# Side-chain changes in a minibinder against a protein tyrosine phosphatase

Target, a protein tyrosine phosphatase: MPVRICFVCLGNICRSPTAEATMRRLLEAEQLTALVQIDSAGTGDWHVGHPPDRRAREAGSRRGLDVRGPARRVTTEDFDYFDYLIVMDHSNLADLRELAPHEEAHGKIQLLRDFDPHSPQDAEVPDPYYGEGDGFETVLDICEAACRGLLQHIRERHRL

Starting minibinder: GHHSPEDEKKFEKLMEWLRKKMKKYLKKKGYSEKFFERFMKRKEKQLREYYYRNKDKLSEEELKEAMLKPPD

The predicted pose of the binder on its target:
């Protein structure tokens, strides 16, 4: 049985697709794509069916990452299917707790940056949508660090 | 831009307009009241920074258009 991870933000067009792309590259580099399956989704539905934000795609491409879509909305079935629901901020956390089918599912919901050993506790991935020009680069830097920590956790926890 | 009481009043008026639009939209789409309040709290913080950065560069109409775009 593969380990299944879903990255979640509000819109599924900037942060969670970038986290997914970053993790995909790490899994490919370590030949773990058959053992660890990944996806991303949003807590809102207004971007459903659309590709990631062009700015996220361009920033990712400059680093050799394929930030891809289409956006989809998280469902209650995702709580059963995925072993990890990795959220970008505390608002995403609260949205998923409200959606969760039962309290035991809350244990699957974790902040991405909690896996970065060099970040403060409860740190978030800021939404770059309205920010100044380097916000998408900041998301990429954050995802690189946190996904390396997440991968280390996955390898140790699941003996990969 | 700078933060005058008049500018803050204009921002608050824009946010009041946006809250009405988003409440109607999100309720129609079936989102909970709790989701709406979390969404607007986060959006207001982001949009305050955006507003003060752009208030001297964009018209009110352009600001409203940008504020309606759903974020990530």
């Amino acid at each position: 049985m593969p380990v299944r991870i879903c990255f979640v933000c509000l819109g599924n067009i900037c942060r969670s697709p970038t986290a997914e792309a970053t993790m995909r590259r790490l899994l490919e580099a370590e030949q773990l794509t058959a053992l660890v399956q990944i996806d991303s989704a949003g807590t809102g539905d207004w971007h459903v069916g659309h590709p990631p934000d062009r700015r996220a795609r361009e920033a990712g491409s400059r680093r050799g990452l394929d930030v891809r879509g289409p956006a989809r909305r998280v469902t209650t079935e995702d709580f059963d299917y995925f072993d990890y629901l990795i959220v970008m901020d505390h608002s995403n956390l609260a949205d998923l707790r409200e959606l969760a089918p039962h309290e035991e599912a809350h244990g699957k919901i974790q902040l991405l940056r909690d896996f970065d050993p060099h970040s403060p506790q409860d740190a978030e991935v800021p939404d770059p949508y309205y920010g100044e020009g380097d916000g998408f680069e900041t998301v990429l830097d954050i995802c690189e660090a946190a996904c390396r920590g997440l991968l280390q956790h996955i390898r140790e926890r699941h003996r990969l | 831009g700078h933060h005058s009481p008049e500018d803050e009043k204009k921002f608050e008026k824009l946010m009041e307009w946006l809250r009405k639009k988003m409440k109607k939209y999100l309720k129609k789409k079936g989102y909970s009241e709790k989701f709406f309040e979390r969404f607007m709290k986060r959006k207001e913080k982001q949009l305050r920074e955006y507003y003060y950065r752009n208030k001297d560069k964009l018209s009110e109409e352009e600001l409203k258009e940008a504020m309606l775009k759903p974020p990530d």

All structures and effects on binding are computed predictions, presumably sensible estimates but not measurements.

## Tyr50→Leu and Asp72→Phe

This pair of mutations is predicted to impair binding relative to the starting design. The binder's terminal Asp72 hydrogen-bonds to the target backbone from Leu10 to Arg15 and forms a salt bridge with target Arg15. Phe72 finds no steady partner, whereas Leu50 still rests against target Tyr130. Removing the carboxylate is therefore the likelier cause.

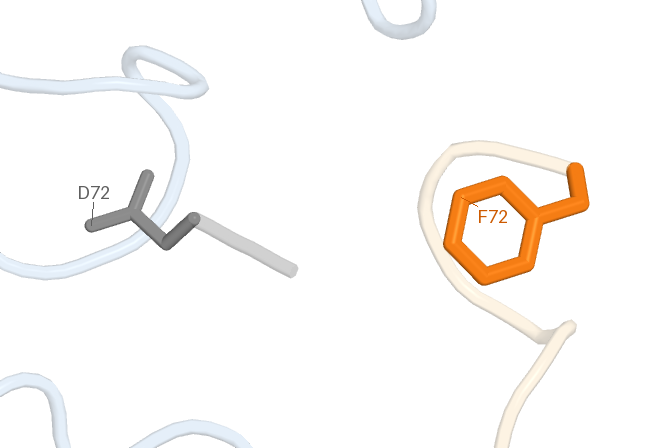
Asp72→Phe, with the old binder laid onto the new pose: the old side chain is gray, the new one orange, and target residues, blue elsewhere, are too distant to be drawn. Here and below, any dashes link polar atoms that lie close in one sampled model; the text follows the consensus of the predictions, so the two can differ.

## Phe39→Leu and Ala66→Phe

Predicted binding is about the same, so the starting design stays the running best. In helix 2, the smaller Leu39 still meets target Trp46 but no longer reaches target Leu10. In helix 3, Phe66 lies against target Tyr130, which alanine only grazes. The lost and gained packing may offset each other.

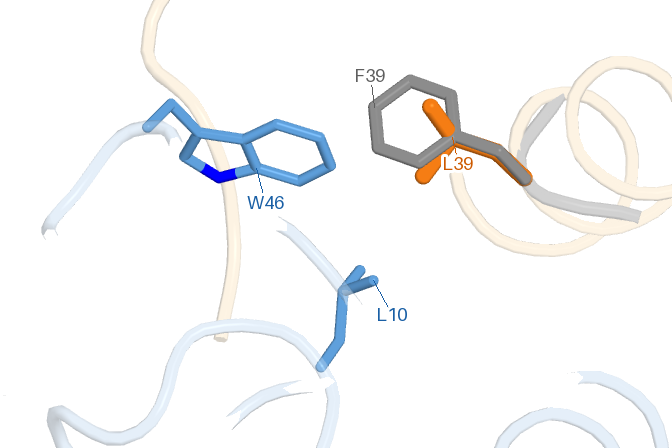
Phe39→Leu beside target Leu10 and Trp46.

## Lys34→Arg, Arg38→Gly and Gln46→Glu

This candidate is a far poorer predicted binder and cannot be placed reliably on the target. In the running best, Arg38 forms salt bridges with target Asp95 and Glu98, and Gln46 hydrogen-bonds to target Asp127. Glycine cannot make those bridges, and glutamate would bring one acid near another. Either could contribute.

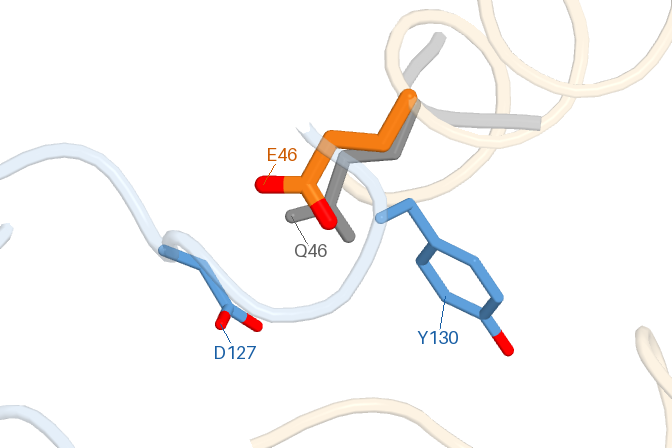
Gln46→Glu, laid onto the earlier design's pose, with target Asp127 and Tyr130.

## Leu26→Glu, Ser32→Leu and Lys69→Asn

Together these are computed to be highly unfavorable, leaving no dependable model of the complex. Beforehand, Leu26 touches target Trp46, Ser32 hydrogen-bonds to target Glu98, and Lys69 lies along target Tyr129. Putting a charge in a nonpolar contact and deleting a bonding hydroxyl are both plausible costs.

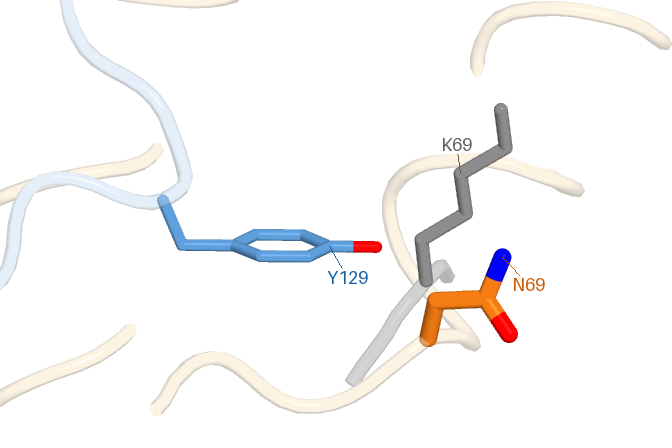
Lys69→Asn beside target Tyr129.

## Arg38→Lys and Leu47→Phe

The candidate underperforms badly in silico, and its position on the target is uncertain. Lysine keeps the charge of Arg38 but lacks its broad, hydrogen-bonding guanidinium group. Phenylalanine adds bulk where Leu47 meets target Tyr130. Without a reliable structure, neither explanation can be checked.

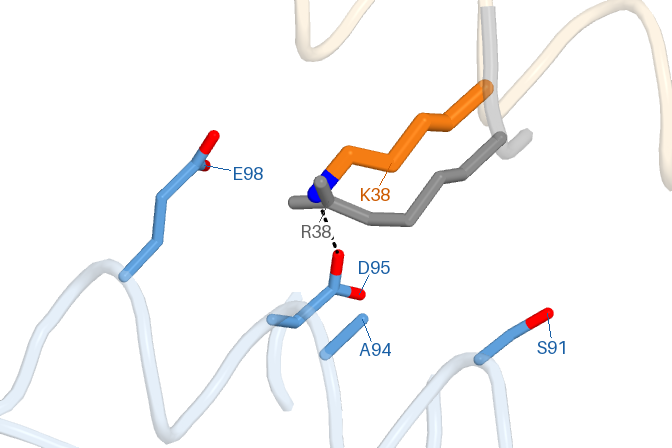
Arg38→Lys with target Ser91, Ala94, Asp95 and Glu98.

## Arg53→Glu and Asp72→Arg

These two charge reversals are predicted to destabilize the complex greatly. Binder Arg53 pairs with target Glu132 and bonds to the backbone of target Tyr130, while Glu53 holds no steady contact. Arg72 finds a salt bridge with target Asp53, but sits near the positive target Arg55 and gives up the aspartate's hydrogen-bond network. Both original charges appear better matched to their surroundings.

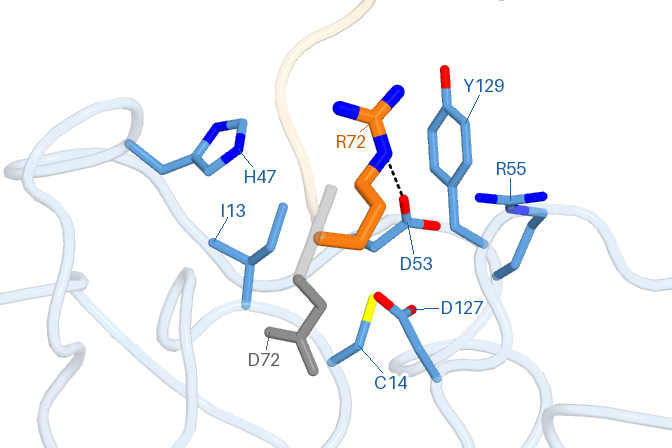
Asp72→Arg among target residues including Ile13, Cys14, Asp53, Arg55 and Tyr129.

## Ala66→Val and Pro70→Gly

This pair is predicted to improve binding, and both mutations enter the running best. Val66 makes fuller contact with target Tyr130 than alanine does and adds a hydrogen bond to it from the binder backbone. Gly70 only brushes target Trp46 and His47, which proline leans on. Elsewhere, binder Tyr25 gains a hydrogen bond to target Asp45. The benefit may come from valine's larger nonpolar surface, a more flexible tail, or both.

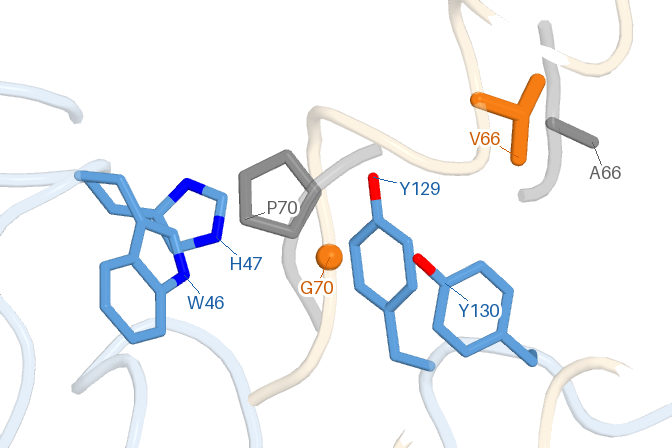
Pro70→Gly and Ala66→Val with target Trp46, His47, Tyr129 and Tyr130.

## Lys34→Asn and Lys69→Asp

The computed effect is roughly neutral, and neither mutation is kept. Position 34 only skims target Glu98 with either side chain. Asp69 stays against target Tyr129 and adds hydrogen bonds to it and to target Tyr130, while binder Tyr25 loses its bond to target Asp45. Neither lysine's positive charge seems essential.

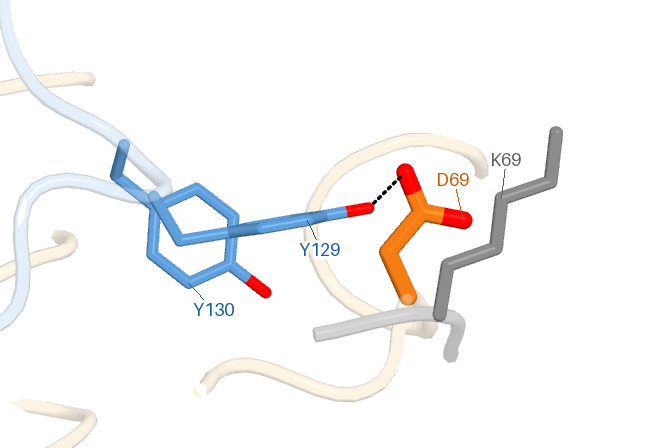
Lys69→Asp beside target Tyr129 and Tyr130.

## Ser4→Thr, Arg42→His and Pro71→Gly

This candidate outperforms the running best in silico and replaces it. Arg42 pairs with target Asp89 but lies near the like-charged target Arg15. His42 instead touches and hydrogen-bonds to target Asp127, plausibly easing that repulsion. Gly71 trades proline's nonpolar contacts for a backbone hydrogen bond to target His47, and position 4 has no steady contact before or after. The gain belongs to the set, and comes even though binder Asp72 loses some hydrogen bonds.

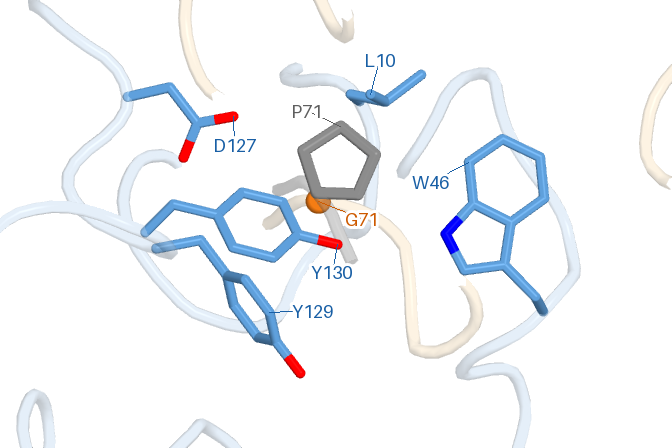
Pro71→Gly with target Leu10, Trp46, Asp127, Tyr129 and Tyr130.

## Lys43→Met and Ser59→Thr

These mutations are predicted to stabilize the complex, and both are carried forward. Met43 loses lysine's hydrogen bond to target Tyr130 but remains against that residue, whose ring may prefer an uncharged neighbor. Binder Leu26 and Gly70 also gain contacts with target Trp46. Position 59 does not engage the target, making methionine the likelier contributor.

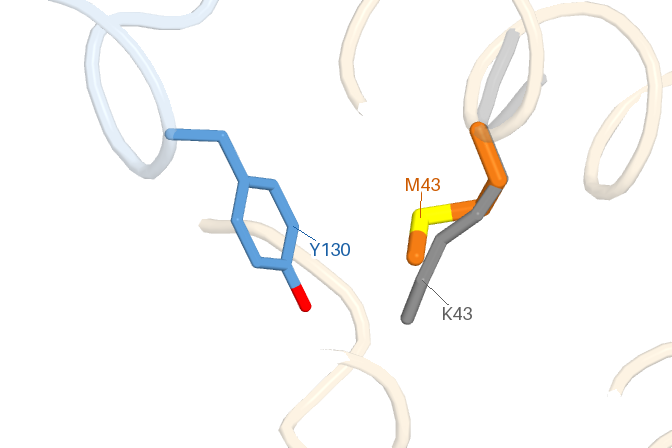
Lys43→Met beside target Tyr130.

## Lys34→Glu and Leu47→His

The result is a poorer predicted binder. Glu34 puts a negative charge near target Glu98. The binder's new His47 touches target Tyr130 as leucine does, but is more polar. Charge repulsion or a less hydrophobic contact could explain the decline.

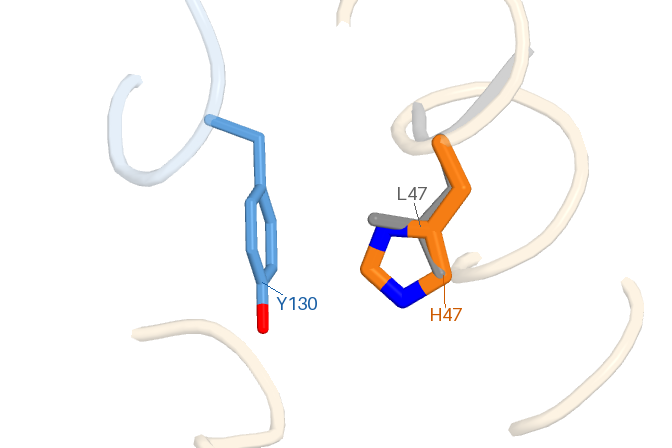
Binder Leu47→His beside target Tyr130.

## Gly70→Asn and Asp72→Tyr

This pair is predicted to impair binding severely. Asn70 contacts target Trp46, His47, Tyr129 and Tyr130, but Tyr72 abandons the target loop from Cys9 to Arg15 and merely grazes target Trp46. As with phenylalanine and arginine, the replacement seems unable to stand in for a small anion held by backbone amides and a positive side chain.

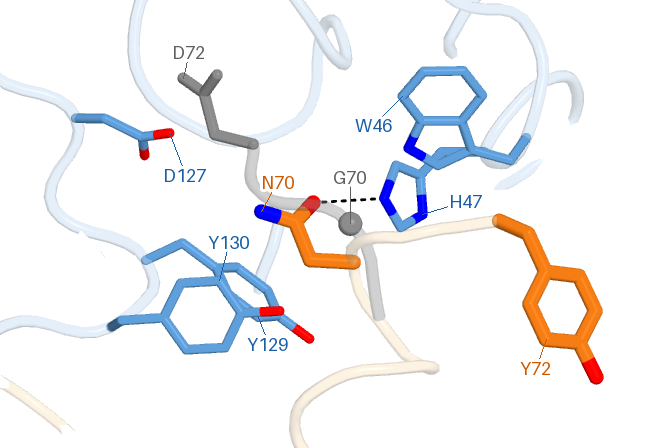
Asp72→Tyr and Gly70→Asn, with the old binder laid onto the new pose, near target Trp46, His47, Asp127, Tyr129 and Tyr130.

## His42→Gln and Gly71→Met

The combination is computed to be unfavorable. Gln42 touches target Ser91 and lacks histidine's hydrogen bond to target Asp127. The backbone at position 71 switches its bond from target His47 to target Trp46, while binder Lys69 and Gly70 lose backbone bonds. Either the missing histidine contact or the rearranged tail may be responsible.

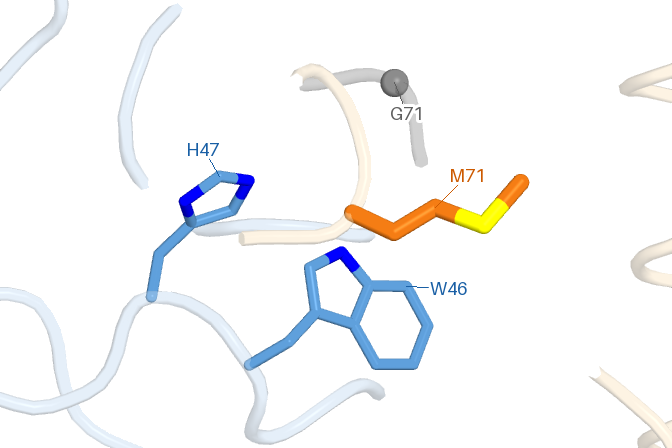
Gly71→Met, with the old binder laid onto the new pose, near target Trp46 and His47.

## Glu44→Asp and Gln46→Met

In silico, this candidate is about level with the running best, which is retained. Neither acid at position 44 engages the target, and Met46 rests on target Asp127 and Tyr130 just as glutamine does. An uncharged side chain of similar length appears sufficient at 46.

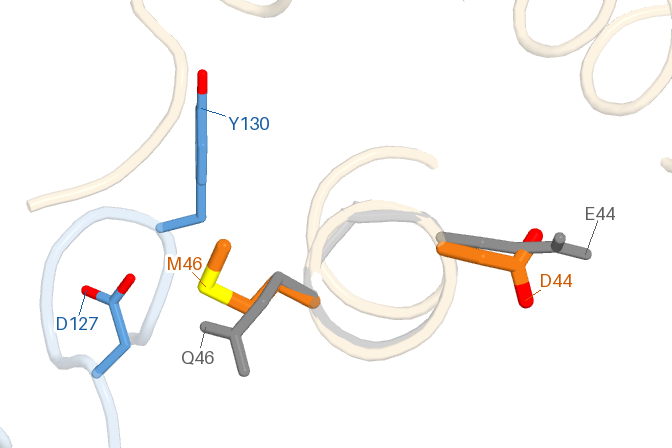
Gln46→Met and Glu44→Asp with target Asp127 and Tyr130.

## Arg38→Lys and Gly70→Lys

A large destabilization of the complex is predicted. Yet Lys38 keeps the salt bridges to target Asp95 and Glu98, and Lys70 still contacts target Trp46, through packing instead of a backbone bond. Binder Tyr25 and Leu26 lose contacts, while others appear elsewhere. These shifts do not readily explain so large an effect.

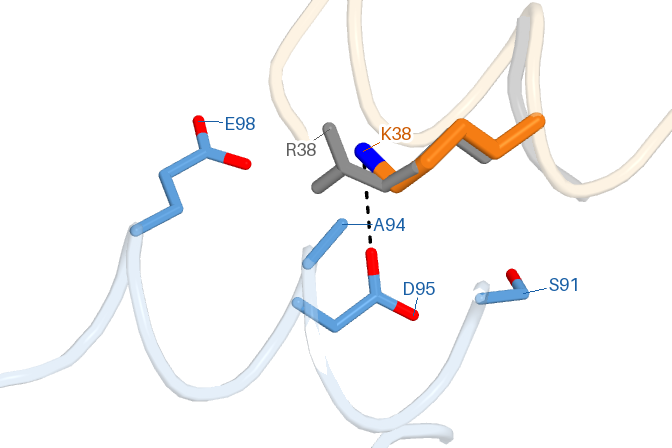
Arg38→Lys near target Ser91, Ala94, Asp95 and Glu98.

## Phe35→Tyr and Gln46→Lys

This candidate is a much poorer predicted binder. Tyr35 hydrogen-bonds to the backbone of target Thr43 and Gly44, but target Trp46 loses its packing with binder positions 35 and 26. Lys46 stays against target Asp127 and leaves target Tyr130. New polar bonds apparently fail to repay the lost contact with these two aromatic rings.

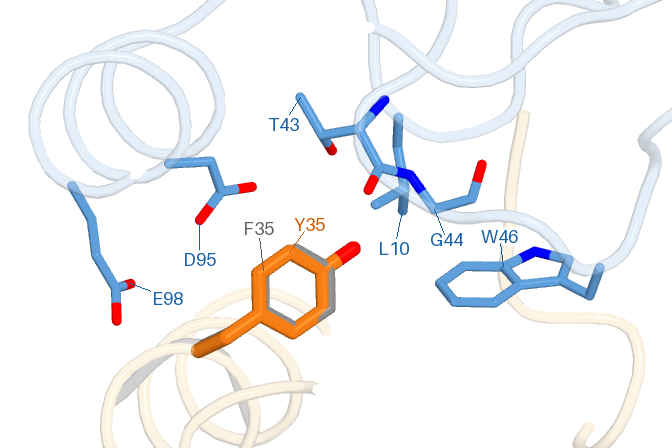
Phe35→Tyr among target residues including Thr43, Gly44, Trp46 and Asp95.

## Tyr31→Thr, Phe35→His and Lys69→Met

The three mutations are computed to be strongly unfavorable. Tyr31 reaches target Thr43, Asp45 and Arg73 with hydrogen bonds, whereas the short Thr31 scarcely meets the last of these. His35 bonds to target Asp95 but, like tyrosine, leaves target Trp46. Met69 preserves the contact with target Tyr129, so suspicion falls mainly on positions 31 and 35.

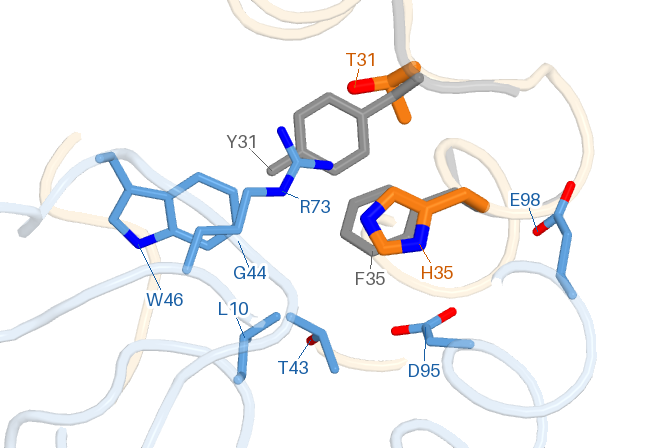
Phe35→His and Tyr31→Thr among target residues including Thr43, Trp46, Arg73 and Asp95.

## Lys29→Gln, Arg38→Gln and Met43→Ser

This set underperforms by a wide margin in silico, with no trustworthy bound arrangement. Neutral glutamines cannot reproduce the salt bridges from Lys29 to target Asp45 or from Arg38 to target Asp95 and Glu98. Serine also offers target Tyr130 far less surface than methionine. Any of these losses could matter.

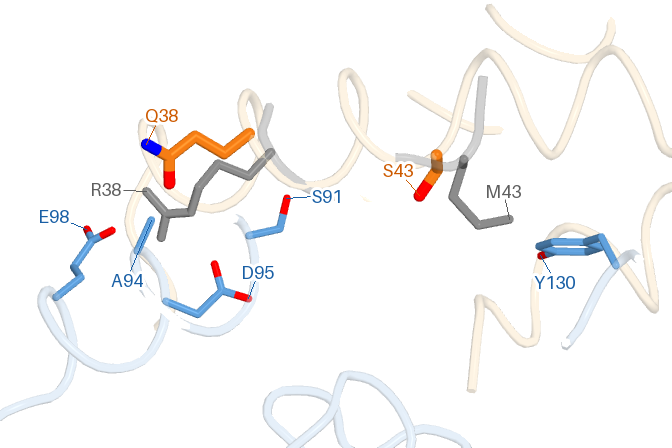
Arg38→Gln and Met43→Ser with target Ser91, Ala94, Asp95, Glu98 and Tyr130.

## Tyr25→Arg and Arg38→Val

The pair is predicted to impair binding. Tyr25 touches and hydrogen-bonds to target Asp45, but Arg25 makes no lasting contact despite its complementary charge. Val38 touches target Ser91 and forfeits arginine's salt bridges. The decline is milder than in the other candidates that replace Arg38, so those bridges alone probably do not set the size of the losses.

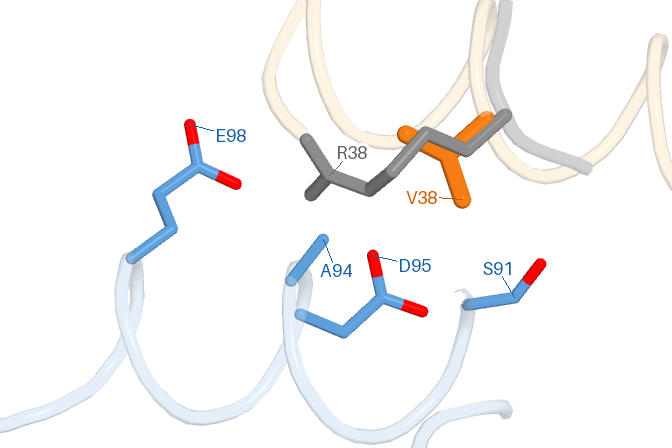
Arg38→Val with target Ser91, Ala94, Asp95 and Glu98.

## The overall best design

The best design carries Ser4→Thr, Arg42→His, Lys43→Met, Ser59→Thr, Ala66→Val, Pro70→Gly and Pro71→Gly. It is a far better predicted binder than the starting design, and its interface is modelled with confidence.

Final sequence: GHHTPEDEKKFEKLMEWLRKKMKKYLKKKGYSEKFFERFMKHMEKQLREYYYRNKDKLTEEELKEVMLKGGD

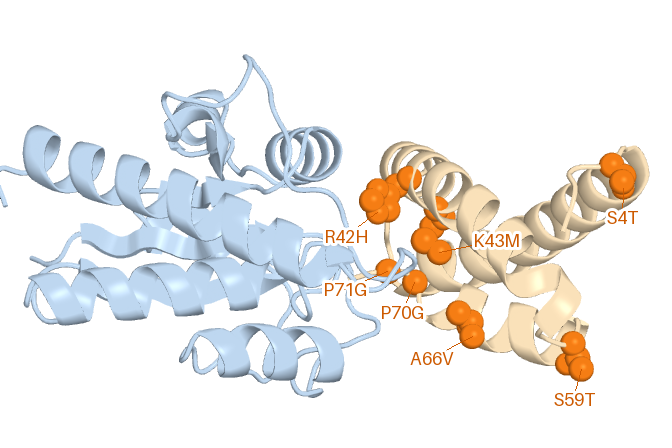
The final complex, with the target pale blue, the binder pale orange and side chains that differ from the start as orange spheres.

## What this target wants from a binder

Because mutations always come in groups here, preferences at single positions are inferences. The predictions favor aspartate at binder position 72, where a compact anion meets the target's Cys9 to Arg15 segment. They favor glycines at 70 and 71, which let the tail's backbone bond to target Trp46 and His47.

Around target Tyr130, the predictions favor nonpolar Met43, Leu47 and Val66, with uncharged glutamine or methionine at 46. Target Trp46 is best covered by hydrophobic binder residues such as Leu26, Phe35 and Phe39. Nearby, binder Tyr25 and Tyr31 supply both packing and hydrogen bonds at target Asp45.

For the target's acidic surface, the favored partners are Lys29 at target Asp45, Arg38 at target Asp95 and Glu98, and Arg53 near target Glu132. Position 42 is an exception: arginine there approaches target Arg15, and a histidine bonded to target Asp127 appears preferable.

The predictions argue against replacing binder Asp72 or Arg38, enlarging the tail glycines, putting acids at 34 or 53 or either charge at 46, and exchanging packing on the target's aromatic rings for extra hydrogen bonds at 35.